# Side-chain replacements in a minibinder against CheW

The starting design was a minibinder of 69 residues, built from strands, helices and loops, with no well-defined position on its target, the chemotaxis protein CheW from Clostridium. All structures and binding effects described here were inferred by computation, not observed.

Target sequence: MAVELNKFLTFNIGEEFYGIPVLNVKEIIGMLDITSVPKMPEYIKGIINLRGKIIPVMDLRIKFGIPSREYDARTCIIVIETEVLNQTRLTGMVVDTVSEVLDINKETIESPLACFGEVNKEYLTGIGKIKDKVIMLLEPINIMSTYEKDTI

Starting binder: MPLSSARRYFAVLIRGGRVRVDALDEDDRGRIIPVEELLSGWILIGIFEAESPEEAERKARRFWERYRQ

Backbone model:
Amino acid sequence: MAVELNKFLTFNIGEEFYGIPVLNVKEIIGMLDITSVPKMPEYIKGIINLRGKIIPVMDLRIKFGIPSREYDARTCIIVIETEVLNQTRLTGMVVDTVSEVLDINKETIESPLACFGEVNKEYLTGIGKIKDKVIMLLEPINIMSTYEKDTI
Amino acid sequence: MPLSSARRYFAVLIRGGRVRVDALDEDDRGRIIPVEELLSGWILIGIFEAESPEEAERKARRFWERYRQ
């Protein structure tokens, strides 16, 4: 139980490493055909049908302003589960690769403000360090809630 | 091509030199690299389109060699 609170699923967007708390990861799937939905922010690719459940999918490369590459064998959709306003929400995130789960000690996580100064990015909860790698830790609730604000 | 898509995708994982190949079903689109396996020290090499697990493993091995460079 306590070990999983410190565990992050790591993945790449471009050359940068990111982490999402394992507790929020519902599943990892290969690329599916995404059905576009009109009048959505560009980073919302559309929806997918996952075992009968309609799930929105976002592309974090677009949301972060990172140059996109063509999809390849490593491209995955990470299905994230969060609880917002007492409701369970599922969202897919397109990422360039998914690699492994790492244990990151909470006490070694740096604040984004301490590292970057005045950074207005609510979706970053911290900066983790593993060996010689820097991992940007994401807050799934804030990522998902911001797209809801953009669509209303 | 209804059924060929389900047999056309494989997840290839590695752990301590061992390779595992899991067929993914198209109806599911849908799975599935269980998070438990990643928690057990398996590393996902990628998801590969192939007609067989053997072909998927070959593609994954070539990809892995380039990725490590």

Each candidate was compared with the parent sequence, meaning the best design up to that point. All replacements were in the binder.

## Arg29Tyr and Phe63Trp

Arg29, in a loop, and Phe63, in the second helix, had no assignable partners. Predicted binding strength with both replacements seemed about level with that of the parent sequence. The candidate remained unplaced, and neither replacement was kept.

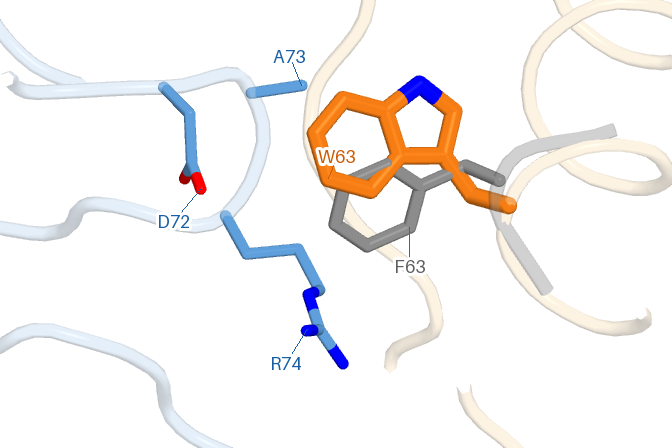
Phe63Trp with target Asp72, Ala73 and Arg74; close-ups show the old side chain gray, the new one orange and target residues blue. Only one of the repeated predictions is pictured each time, with dashes for its possible hydrogen bonds; the description keeps to bonds found in a majority of the models.

## Arg31Gln and Leu44Ala

Loop residue Arg31 and Leu44, in the third strand, likewise lacked known contacts. Introduced together, the replacements produced a loss in predicted binding. With neither design reliably docked, contacts could not explain it, and the pair was dropped.

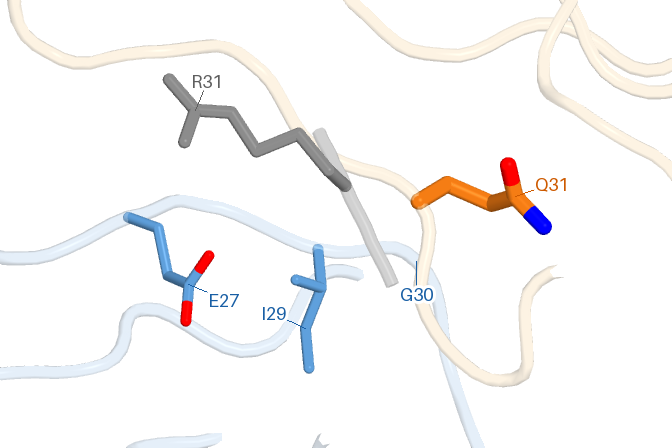
Arg31Gln with target Glu27, Ile29 and Gly30.

## Ile43Lys and Gly46Asn

Both positions lay in the third strand, still without defined partners. According to the structural model, the pair greatly increased binding, and this candidate became the parent sequence. The binder now had a definite position: Lys43 lay against target Glu100 and formed a salt bridge with it, despite the nearby positive charge of target Lys133, while Asn46 grazed target Arg74. Charge pairing plausibly helped, although the two replacements could not be credited separately.

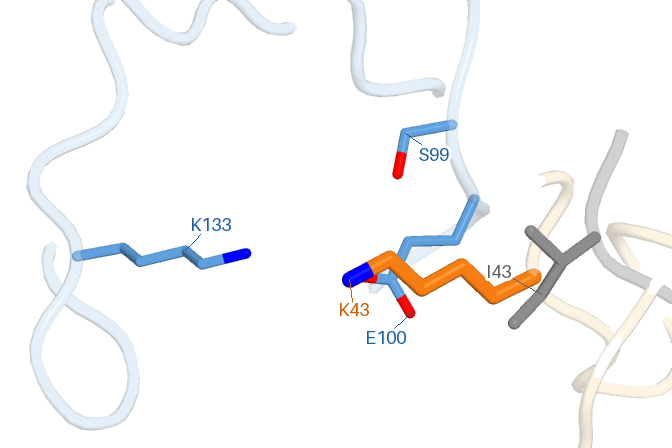
Ile43Lys with target Ser99, Glu100 and Lys133.

## Leu38Arg

Leu38, in the first helix, lightly touched target Leu9, Ile28, Ser99 and Val101. The modelled hold on the target was much looser with arginine. No reliable placement survived, probably because this largely nonpolar patch offered little to compensate a charge.

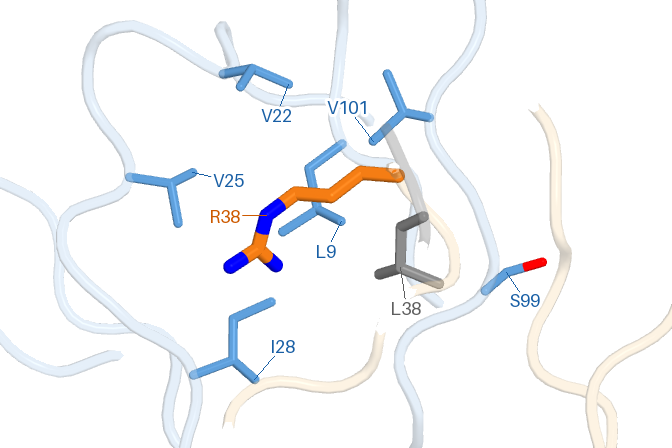
Leu38Arg laid onto the parent's pose, with target Leu9, Ile28, Ser99 and Val101.

## Trp42Lys

Loop residue Trp42 only brushed target Ser99 and Glu100. In this binder, lysine sharply reduced predicted binding. The docking became uncertain, despite the nearby acid. Such slight contacts hardly explained the loss; the indole ring may have supported the binder's own structure.

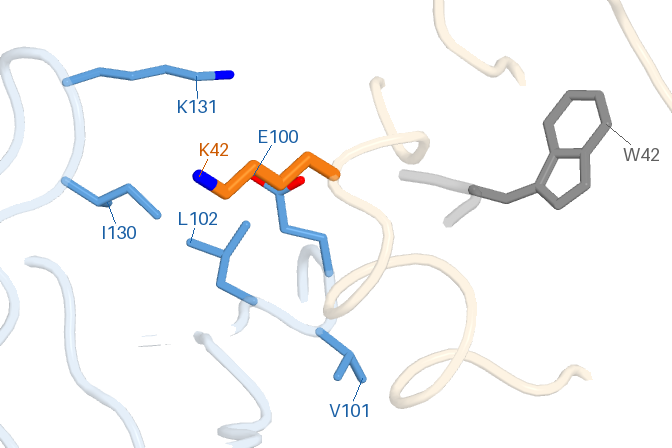
Trp42Lys laid onto the parent's pose, with target Glu100, Val101 and Leu102.

## Leu44Trp

Leu44 formed a backbone-to-backbone hydrogen bond with target Ser99, joining strand to strand. Predicted affinity after Leu44Trp stood far below that of the parent sequence. The binder lost its defined position. Tryptophan has the same backbone groups, so the shape of its side chain was the likelier obstacle.

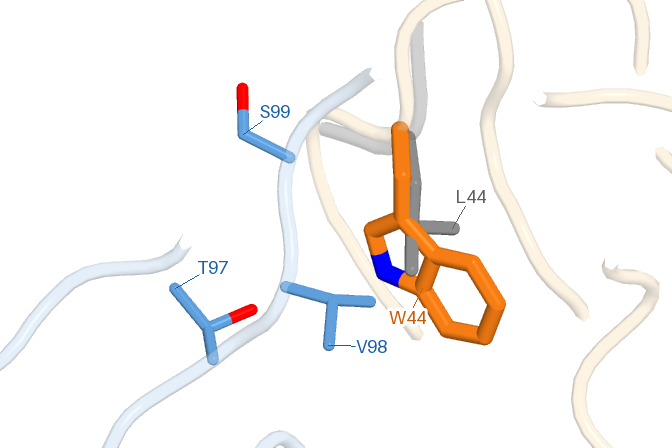
Leu44Trp with target Thr97, Val98 and Ser99.

## Ile33Gln

Loop residue Ile33 bonded through its backbone to that of target Ile28 and nestled against target Ile28 and Cys76. Computed binding strength with glutamine seemed far lower. No dependable complex remained, suggesting that a polar amide suited this hydrophobic site poorly.

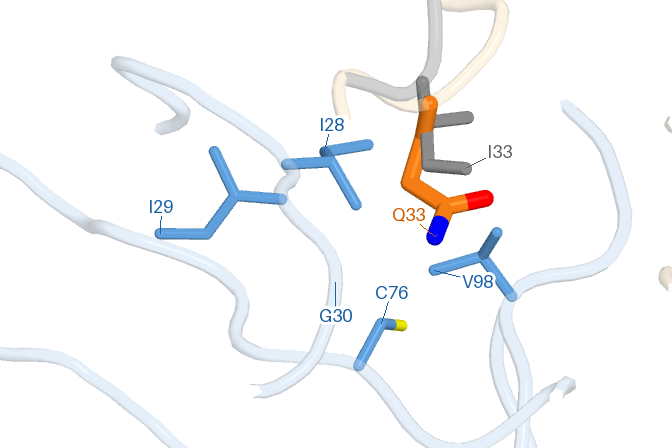
Ile33Gln with target Ile28, Cys76 and Val98.

## Ile33Thr

The same isoleucine, against target Ile28 and Cys76, was replaced by threonine, which also branches at the beta carbon. Introduced into the parent sequence, Ile33Thr produced a large loss in predicted binding. The placement again became unreliable. Branching alone appeared insufficient without isoleucine's nonpolar bulk.

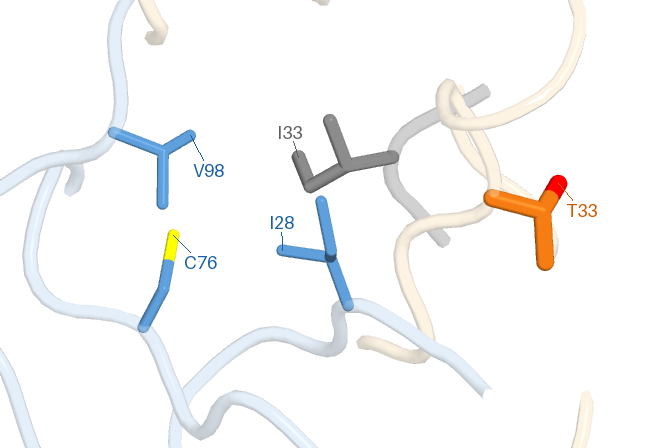
Ile33Thr with target Ile28, Cys76 and Val98.

## Lys43His

Lys43 supplied both close contact and a salt bridge to target Glu100. According to the structural model, histidine greatly decreased binding. The candidate could not be placed with confidence. A shorter, mostly neutral ring probably reproduced neither the reach nor the charge of lysine.

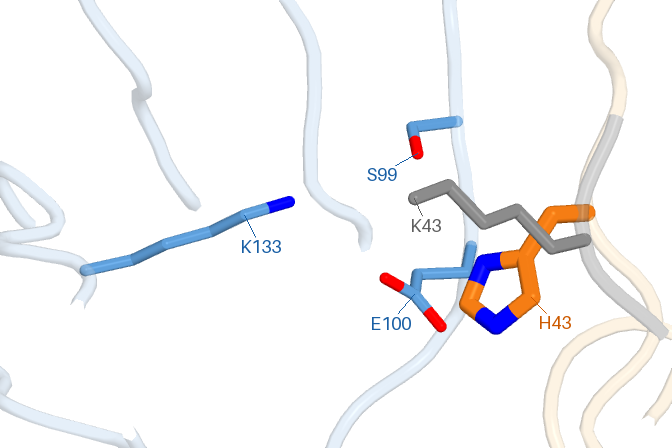
Lys43His laid onto the parent's pose, with target Ser99, Glu100 and Lys133.

## Lys43Glu

This replacement reversed the charge facing target Glu100. Its predicted effect was a looser hold. Glu43 still rested against Glu100, but like charges now stood where the salt bridge had been. The loss was smaller than with histidine, suggesting that a flexible, unbranched side chain mattered as well as charge.

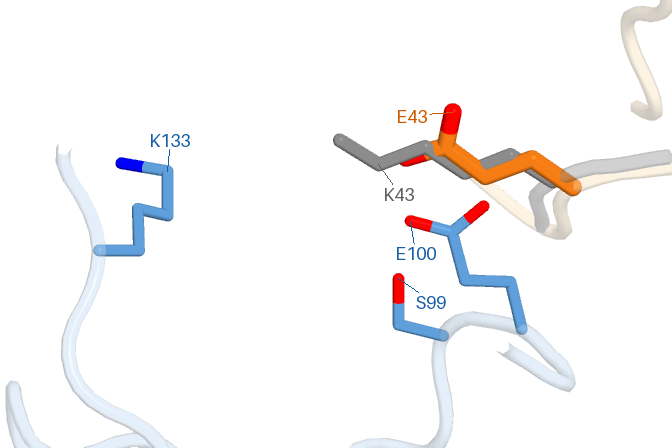
Lys43Glu with target Ser99, Glu100 and Lys133.

## Lys43Glu and Leu44Phe

This candidate altered both the partner of target Glu100 and the residue bonded to target Ser99. Together the replacements strongly reduced predicted binding. No clear docking remained. Since Lys43Glu alone had cost less, phenylalanine appeared to add a penalty, consistent with a poor fit for rings at position 44.

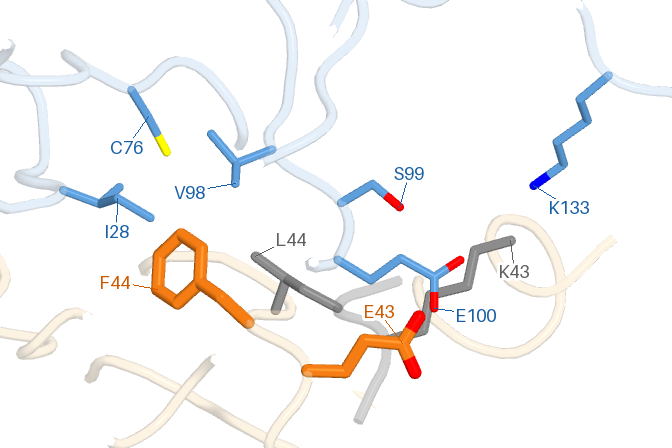
Leu44Phe and Lys43Glu with target Val98, Ser99, Glu100 and Lys133.

## Ile33Val and Leu39Asn

Ile33 contacted target Ile28 and Cys76, while Leu39, in the first helix, leaned on target Val101. Expected affinity after both replacements stood far below that of the parent sequence. The binder's position became indeterminate. Each replacement removed nonpolar surface, and either could have been responsible.

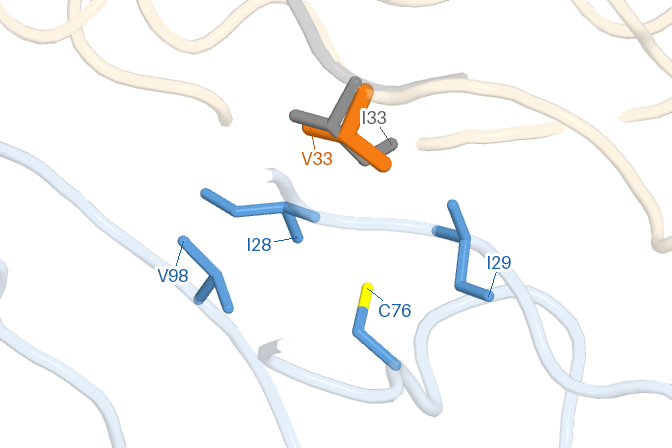
Ile33Val with target Ile28, Ile29, Cys76 and Val98.

## Arg29Tyr and Trp42Lys

Arg29 lay against target Leu32, Leu50 and the like-charged Arg51; Trp42 skimmed target Ser99 and Glu100. Predicted binding strength for the pair seemed far lower, and no trustworthy placement emerged. Trp42Lys had done as much alone, so this said little about tyrosine beyond its failure to compensate.

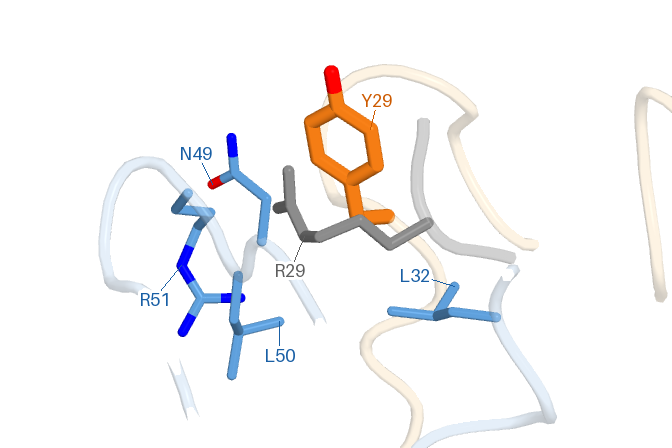
Arg29Tyr with target Leu32, Leu50 and Arg51.

## Arg31Val and Ile33Val

Arg31 touched target Gly30 and Ala73 and hydrogen-bonded to the backbone of each, while Ile33 held target Ile28 and Cys76. Introduced into the parent sequence, the two valines produced a large predicted loss in binding. The docking was no longer defined. Shorter side chains may have fallen short of their partners, but neither replacement was tested alone.

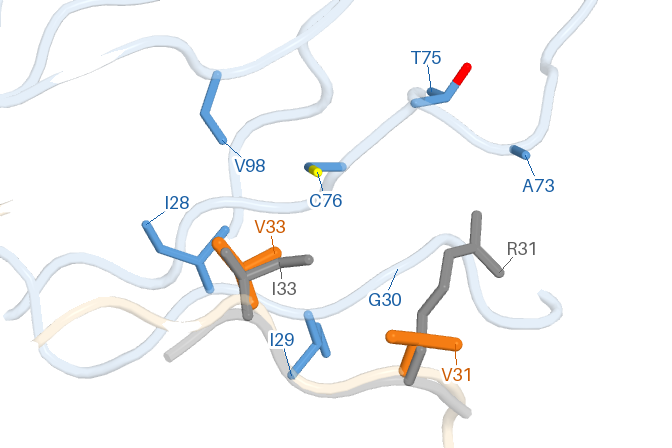
Arg31Val and Ile33Val laid onto the parent's pose, with target Ile28, Gly30, Ala73 and Cys76.

## Gly30Val

The binder's Gly30, in a loop, made only glancing contact with target Leu32. According to the structural model, valine greatly increased binding, and this candidate became the parent sequence. Val30 fitted against target Ile29, Leu32 and Leu50, probably covering a hydrophobic patch that glycine had left open. Neighboring contacts also shifted: binder Asp27 gained a salt bridge with target Arg51, while binder Arg29 left target Leu50 and binder Arg31 lost its hydrogen bond to target Ala73.

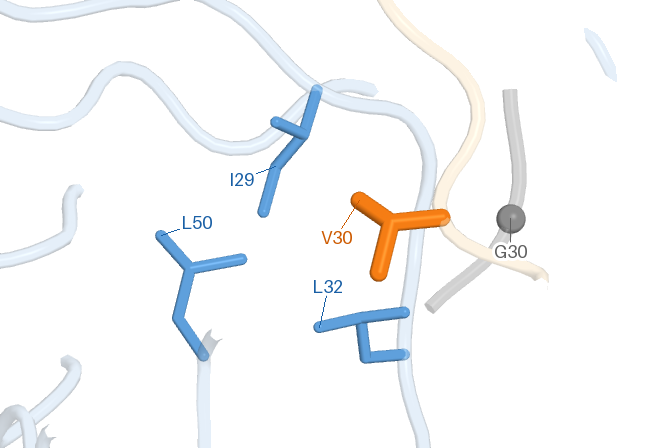
Gly30Val with target Ile29, Leu32 and Leu50.

## Leu44Tyr and Phe63Glu

Leu44 retained its backbone bond to target Ser99, whereas Phe63 had no persistent target contact. With both replaced, the modelled hold was much looser. Tyr44 kept the bond, and Glu63 stayed clear of the target. Binder Leu38 gained contact with target Val101, and binder Ile33 lost contact with target Ile29. These small shifts did not readily account for the loss.

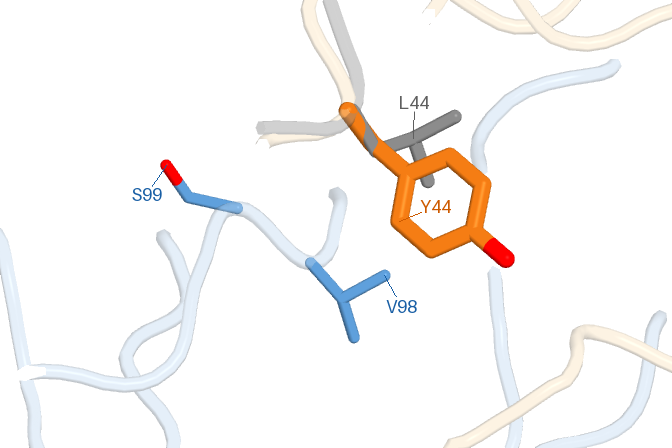
Leu44Tyr, from the paired candidate, with target Val98 and Ser99.

## Leu44Tyr

Here the leucine bonded to target Ser99 was replaced alone. In this binder, tyrosine sharply reduced predicted binding, so Phe63Glu was not needed for a large loss. The backbone bond persisted, and binder Leu38 again met target Val101. The contacts offered no explanation, though the earlier tryptophan and phenylalanine results also pointed to an intolerance of aromatic rings.

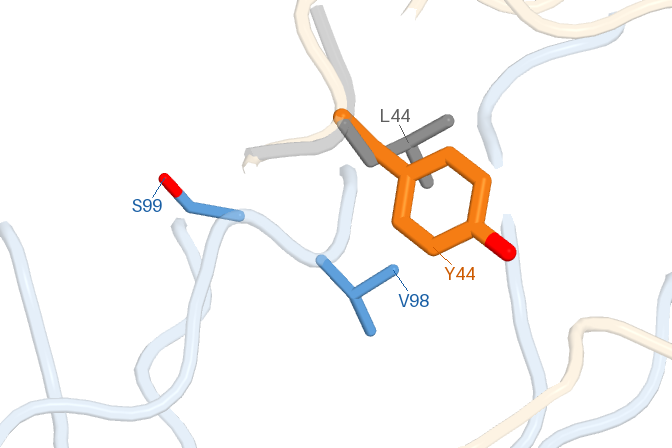
Leu44Tyr with target Val98 and Ser99.

## Val12Ala

Val12, in the first strand, had no lasting contact with the target. Predicted affinity after Val12Ala stood far below that of the parent sequence. The binder could no longer be placed reliably. No direct contact explained this; alanine, which favors strands less than valine, may have weakened the fold.

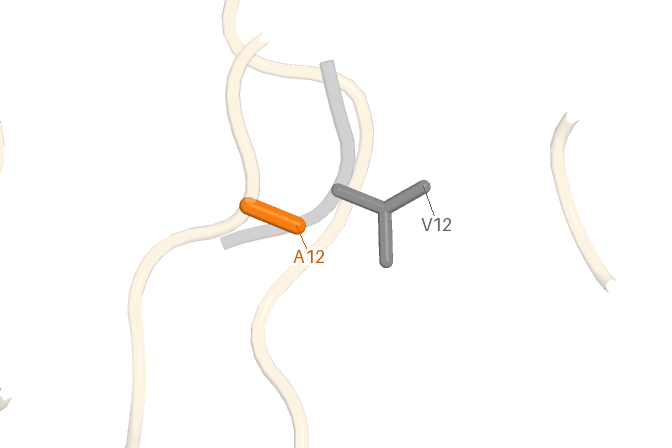
Val12Ala, with no target residue near enough to be drawn.

## What the predictions favored against CheW

The best design carried Gly30Val, Ile43Lys and Gly46Asn. It had a confidently modelled interface and was predicted to bind far better than the starting design.

Final binder: MPLSSARRYFAVLIRGGRVRVDALDEDDRVRIIPVEELLSGWKLINIFEAESPEEAERKARRFWERYRQ

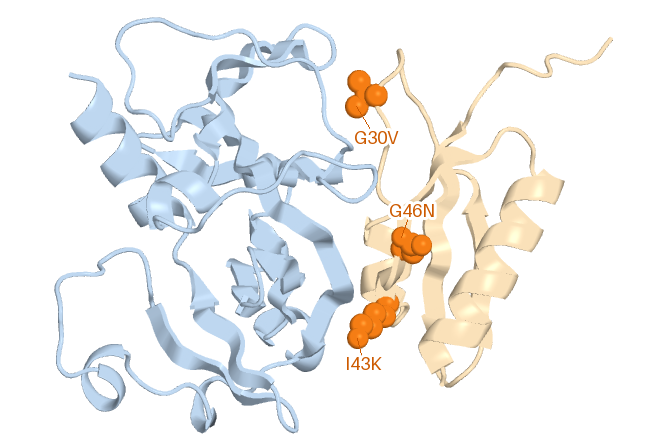
The final complex, with the target pale blue, the binder pale orange and side chains differing from the start as orange spheres.

The predictions favored a binder that paired its backbone with the target's at three points: binder Arg31 with target Gly30, Ile33 with Ile28, and Leu44 with Ser99. Aliphatic side chains surrounded these bonds. Valine at binder position 30 covered target Ile29, Leu32 and Leu50, and isoleucine at 33 met target Ile28, Ile29 and Cys76. Binder Val35 touched target Ile28, and binder Leu39 touched target Val22 and Val101. Binder Tyr9 and Ile47 added contacts with target Ala73, the latter also reaching Arg74.

Complementary charges featured too. Binder Asp27 paired with target Arg51, and lysine was preferred at 43 beside target Glu100, although that pair showed close contact without a steady salt bridge in the final model. The contribution of binder Asn46 was never isolated.

The predictions argued against polar side chains at binder position 33, arginine at 38, histidine or glutamate at 43, and aromatic rings at 44. They also favored keeping binder Val12 and Trp42, which seemed to matter despite little or no contact with CheW.